Engineer: A cysteine sits in a helix beside a largely hydrophobic strand at this site on universal stress protein A from Bacillota. The target sequence is MFSKILVPTDGSKDSLKAVDCARKMAEQFNSSITLLHVIQNYGSMPGFALMAAGAIPPVVLDDLEESGRAILEKTQERLSGFTGKITSRLEFGQASERIVNIAAEEAFSLIIMGSRGLNGFKGLLLGSVSNQVAQFSPCPILIVKGKTTSQPSQS

Our starting minibinder, 66 residues long, is EFYYRFELYFRRRKGKLSDEELKAIAKFLVEYMKELKKEEGGDDDDDVIKVEFDDDPDDVRILIYV

Computed backbone of the complex, before any changes:
Amino acid sequence: MFSKILVPTDGSKDSLKAVDCARKMAEQFNSSITLLHVIQNYGSMPGFALMAAGAIPPVVLDDLEESGRAILEKTQERLSGFTGKITSRLEFGQASERIVNIAAEEAFSLIIMGSRGLNGFKGLLLGSVSNQVAQFSPCPILIVKGKTTSQPSQS
Amino acid sequence: EFYYRFELYFRRRKGKLSDEELKAIAKFLVEYMKELKKEEGGDDDDDVIKVEFDDDPDDVRILIYV
């Protein structure tokens, strides 16, 4: 059970806690782990449309790919010593769509991901990506939220 | 205080969990939360693990937090 685990990550604290959880689950259930990072639009620019129109300089595209690979490489270090199969994947596009499609097409049995990404609103229980994946996922999803700071702070 | 929260979603029509799978993942999460509290030096007796089920008949949601 839980033989193929998909772990979307953007390097955020919640996503790294999701990776730690996935490692422990994979050790218990002898699962494979696929780390996935999706490079999304930066700011208000649609990344694919701008690349198709030649609006993004080649050096910026190389920097985005290098940054994404660095996230995956650093994340994979948290799996150091894990003896099962690890695959790392870098994709471009809309994160929730890519995650849902990959899970369906490659028959993943479980998605484990953080509740919020780098830009999530701290008043929300789920970020927009994790909420959309939970709504449309073809398989069970485990959403990991780390230490909360949601208690009212000072008056 | 440390609060860990795990939410498990599945849809009965698309992504199913068998009763055995649900039991296995719930047991795993309880044990994992205990390990996390030990490693971070949390209190043994003050933590609350709460399991809630969503009322939606097409979705099942399990919330585990401490």

How do they meet?

Analyst: Every structure and outcome here is a computational prediction, and none comes from an assay. The binder's strand pairs with the target strand running through I141 to K145, while its helix covers target C21, K24 and M25. Each design is compared with its parent, the best so far.

Engineer: What would you expect from Y3F with I25L?

Analyst: Roughly unchanged binding, so the parent stays. Binder loop position 3 only grazes the target either way. In the binder's helix, leucine keeps I25's contacts with target F2 and M25 but loses L110. A similar aliphatic side chain appears tolerable.

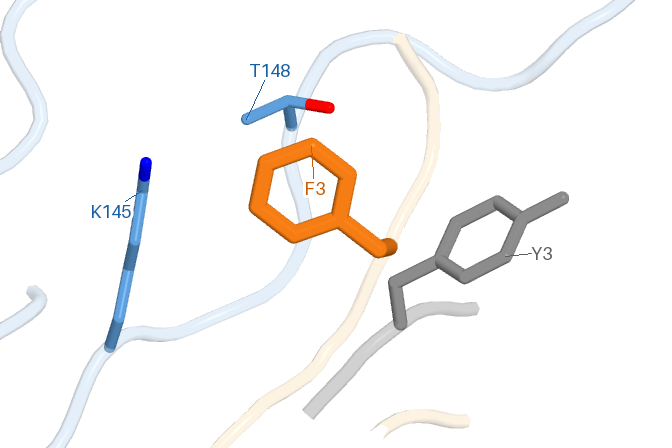
Y3F near target K145 and T148, with the old side chain gray, the new one orange and target residues blue. Throughout, dashed lines are the polar contacts of just the one model drawn; the text goes by what most predictions agree on, which may be fewer bonds.

Engineer: How does I25H compare with the parent?

Analyst: It probably underperforms by a wide margin, and no reliable pose emerges. Histidine's polar ring presumably suits the greasy patch of target F2, M25 and L110 poorly.

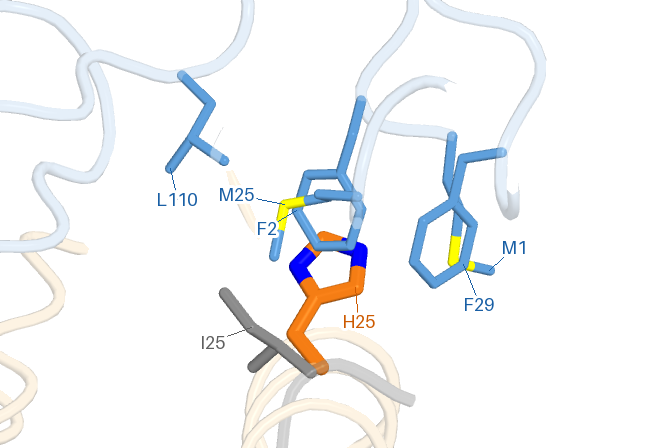
I25H laid onto the earlier pose, near target F2, M25 and L110.

Engineer: How would you categorise E1S with R13P?

Analyst: As affinity-enhancing in the prediction, so this becomes the parent. Neither position, at the binder's terminus or in its strand, holds a steady target contact before or after, and binder R5 stops packing against target K145. The contacts don't explain the gain.

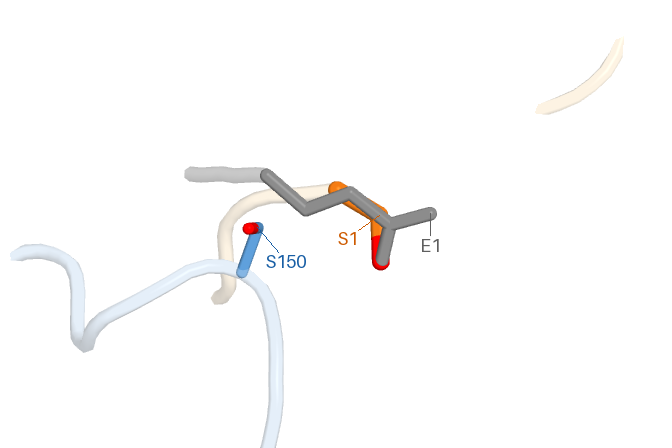
E1S near target S150.

Engineer: What should I expect from F6W with Y9T?

Analyst: Likely weaker binding. In the binder's strand, F6 lies against target L142 and V144, whereas tryptophan meets K17, G146 and K147. Threonine loses Y9's packing with target A134 and I141, and its backbone hydrogen bond moves from I141 to I143. The strand seems to slide, though neither edit can be singled out.

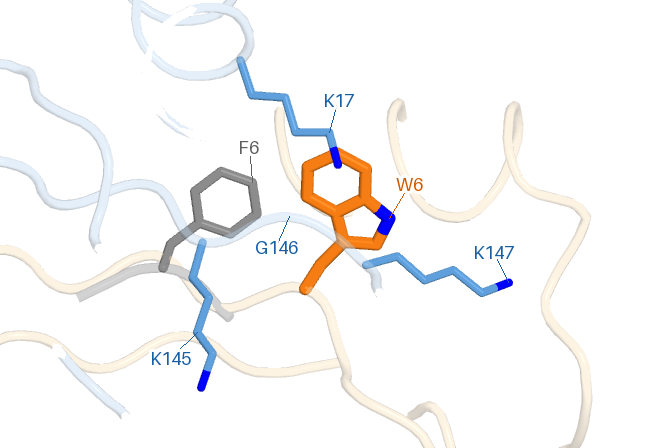
F6W near target K17, G146 and K147, with the old binder laid onto the new pose.

Engineer: How does D45S measure up?

Analyst: It probably matches the parent, which stays. This binder loop position has no lasting target contact with either residue, so its charge seems to matter little.

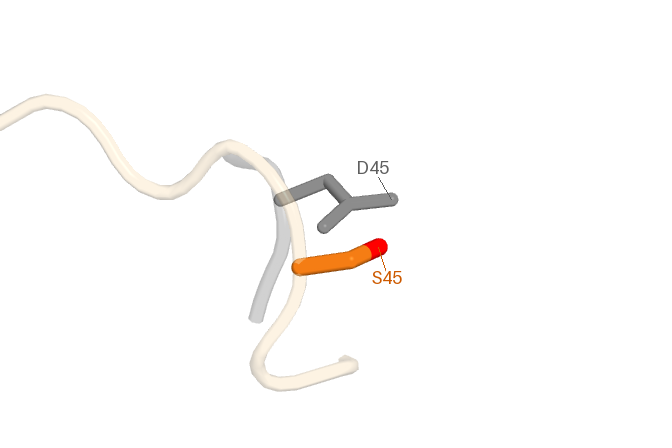
D45S, with no target residue close enough to draw.

Engineer: Where would you place F28H?

Analyst: Strongly affinity-reducing, by prediction, with no dependable pose. F28 reaches from the binder's helix to target C21, K24 and M25. Histidine is smaller and more polar, and probably covers that surface poorly.

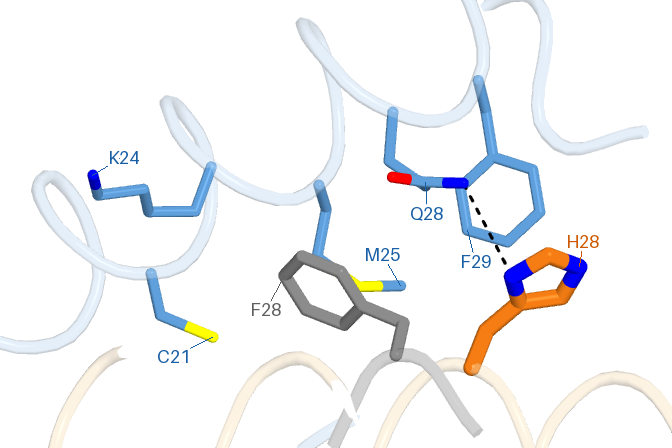
F28H near target C21, K24 and M25.

Engineer: What happens with Y4F and E40R?

Analyst: Expect weaker binding. Binder loop position 4 keeps target K147 but loses G146. In the helix, arginine gives up E40's salt bridge to K147 and may repel that lysine. Binder E7 gains a salt bridge and backbone bond to target K145, apparently without compensating.

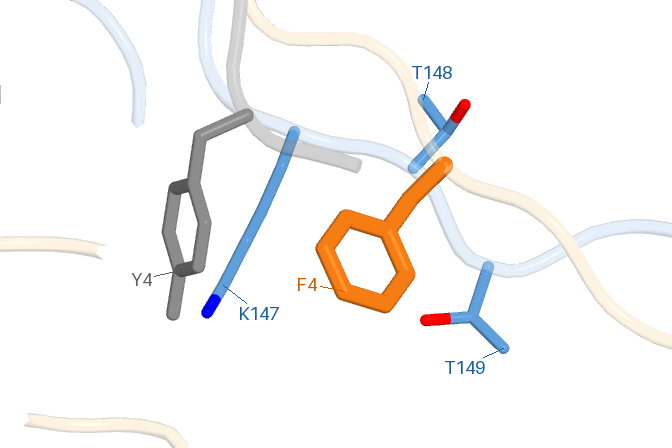
Y4F near target K147, T148 and T149, with the old binder laid onto the new pose.

Engineer: How does F6L fare against the parent?

Analyst: It probably falls short. Leucine still touches target V144 but loses L142, suggesting that phenylalanine's reach matters as well as its hydrophobicity.

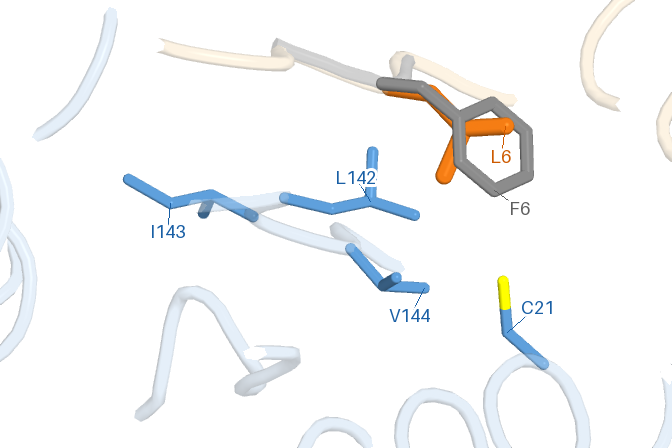
F6L near target L142 and V144.

Engineer: How would you class S1A with I25R?

Analyst: Predicted to reduce affinity sharply, leaving no trustworthy pose. Binder S1 has no steady contact to lose, so I suspect the arginine, which brings a charge to the hydrophobic spot by target F2 and M25.

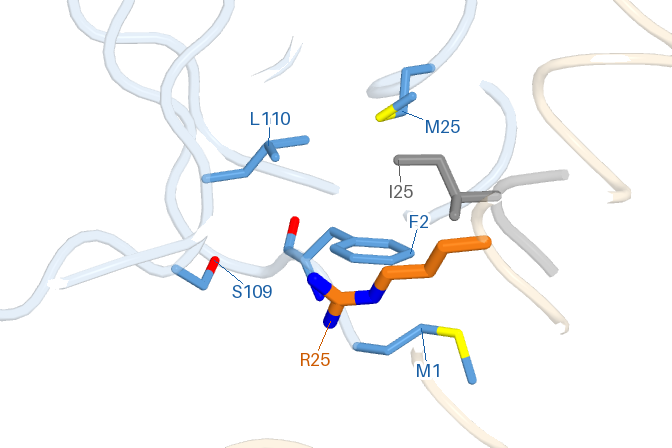
I25R laid onto the earlier pose, near target F2, M25 and L110.

Engineer: What do you anticipate for L17F with I25W?

Analyst: Much weaker predicted binding, again without a convincing pose. In the parent, binder loop residue L17 touches target F2 and P140, and I25 touches target F2 and M25. Larger rings may crowd this shared patch, but either edit could be responsible.

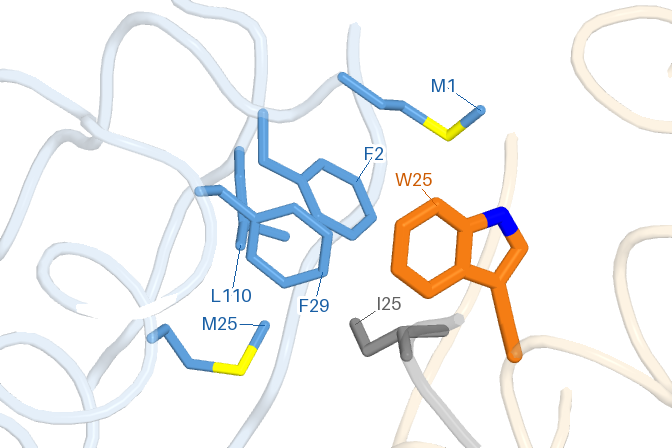
I25W near target F2, M25 and L110.

Engineer: How does Y9T with K16Q compare?

Analyst: It probably trails the parent. Threonine keeps its backbone bond and packing with target I141 but loses A134, which may account for the drop. In the binder's loop, K16 brushes target P138, and glutamine only skims P138, C139 and P140.

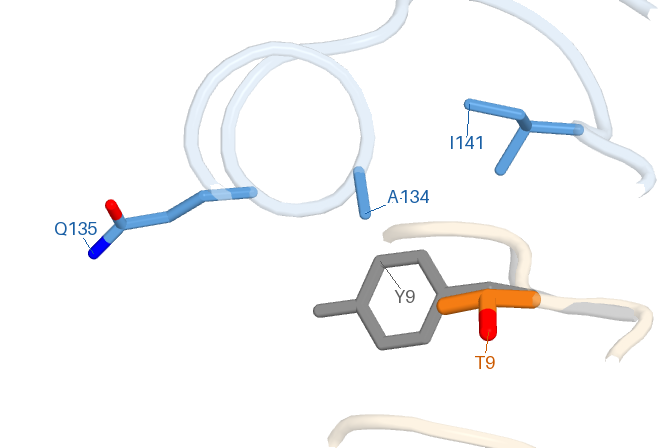
Y9T near target A134, Q135 and I141.

Engineer: Which category fits E20Q with L29F?

Analyst: Strongly affinity-reducing in the prediction, with no pose to rely on. In the parent's helix, E20 rests against target M1 and L29 against L142. Phenylalanine may be too bulky there, though the lost charge could also matter.

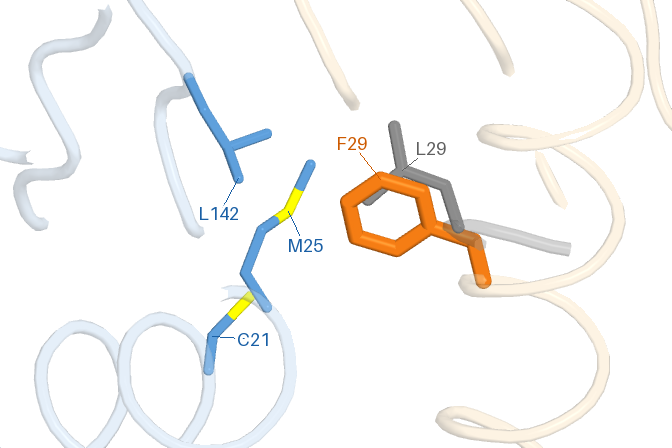
L29F near target C21, M25 and L142.

Engineer: What would L8T with Y9F do?

Analyst: Expect weaker binding. Binder strand position 8 still meets target L142, but threonine offers less hydrophobic surface. F9 keeps target A134, loses I141 and makes its backbone bond to I143 instead. Binder L17 also loses target F2. The two edits can't be separated.

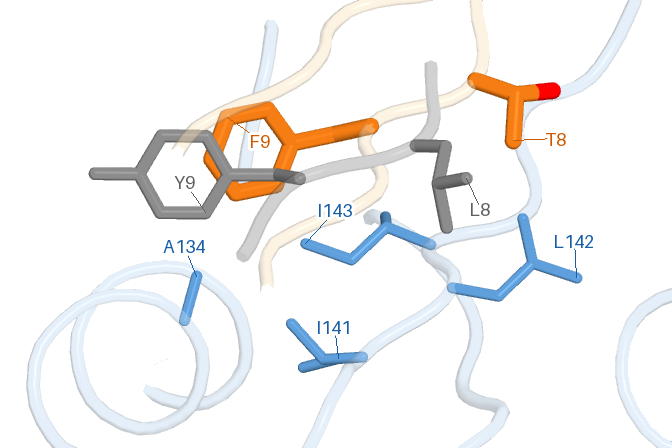
Y9F and L8T near target A134, I141, L142 and I143, with the old binder laid onto the new pose.

Engineer: How do you rate Y9T with R12A?

Analyst: It probably outperforms the parent by a wide margin, and replaces it. Binder strand residue R12 has no steady contact, whereas alanine nestles against target P140. T9 gives up target A134 and I141 and bonds to I143's backbone. Binder E7 now pairs with target K145 and binder F10 reaches target F2, although E40 stops packing against K147.

The strand appears to shift by two residues. Y9T and signs of this shift also occur in weaker designs, so perhaps the small alanine lets the new alignment settle. R12A is never tried alone, so the credit stays with the pair.

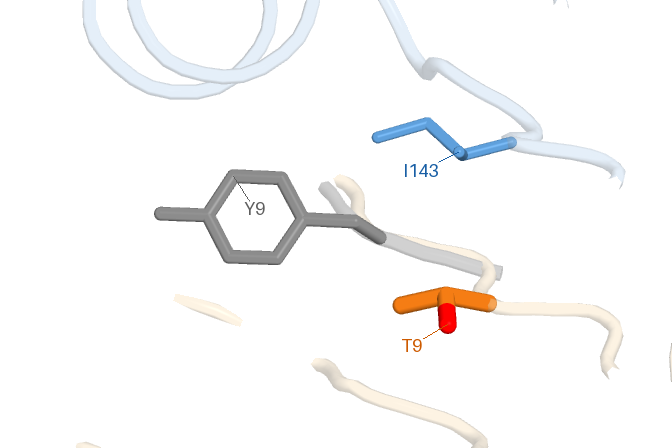
Y9T near target I143, with the old binder laid onto the new pose.

Engineer: What do you expect from the binder edits F2G and F10Y?

Analyst: Likely weaker binding. Glycine removes a light touch on target T148 to S150. Tyrosine keeps target P140 and L142 but loses target F2, perhaps because its hydroxyl suits that nonpolar corner poorly. Binder Y4, R11 and K16 also lose packing, and either edit could contribute.

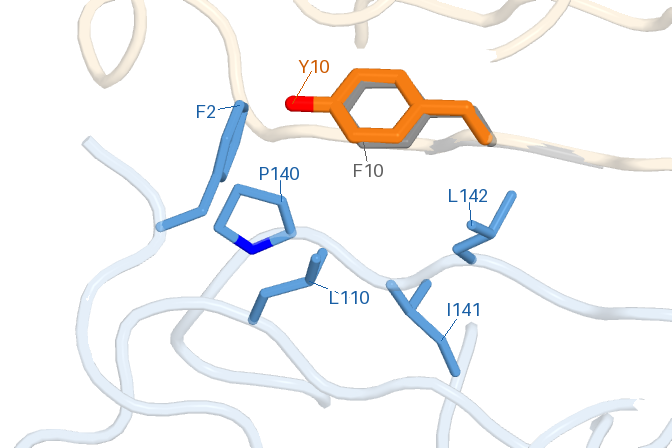
F10Y near target F2, P140 and L142.

Engineer: How does Y4P stand against the parent?

Analyst: It probably matches it, and isn't carried forward. Proline loses the tyrosine's packing against target K147, so that loop contact looks dispensable.

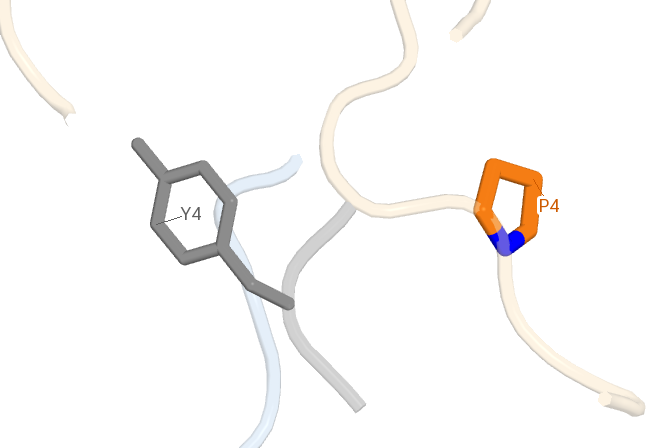
Y4P with the old binder laid onto the new pose, and no target residue close enough to draw.

Engineer: How would you categorise G42W?

Analyst: Affinity-enhancing, as modelled, and it is kept. This binder loop position has no steady target contact before or after. Elsewhere, binder F6 trades target K147 for K17 and V144, and L8 gains L142, while E7 loses packing with K145 and A24 with F29. Any benefit seems indirect, and the contacts don't show how it arises.

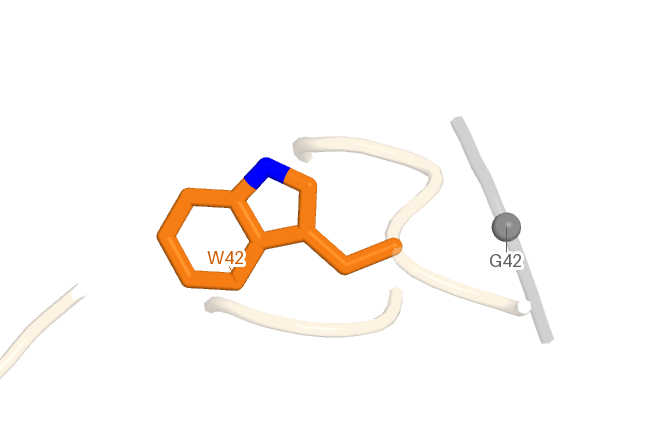
G42W, with no target residue close enough to draw.

Engineer: Which design is best overall?

Analyst: That one, carrying E1S, Y9T, R12A, R13P and G42W. It is predicted to bind far better than the start, with a confidently modelled interface. Its sequence is SFYYRFELTFRAPKGKLSDEELKAIAKFLVEYMKELKKEEGWDDDDDVIKVEFDDDPDDVRILIYV

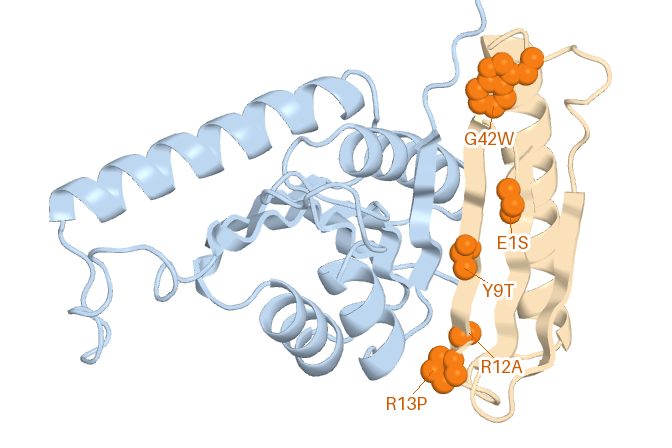
The final complex, with the target pale blue, the binder pale orange and side chains that differ from the start as orange spheres.

Engineer: So what does this target want from a binder?

Analyst: The predictions favor a strand paired along the target's own, with binder R5, E7, T9 and R11 making backbone bonds to target K147, K145, I143 and I141. Between them they favor nonpolar side chains: phenylalanine at 6 against target V144, leucine at 8 against L142, and phenylalanine at 10 against target F2, P140 and L142. A small alanine at 12, beside target P140, does well together with threonine at 9.

On the binder's helix, they favor isoleucine or leucine at 25 against target F2 and M25, and phenylalanine at 28 against K24 and M25. Y32 covers target C21 and K24, though it is never varied. The predictions argue against polar or charged side chains at 25 and histidine at 28. Less certainly, since those edits come in pairs, they also argue against large rings at 17, 25 and 29.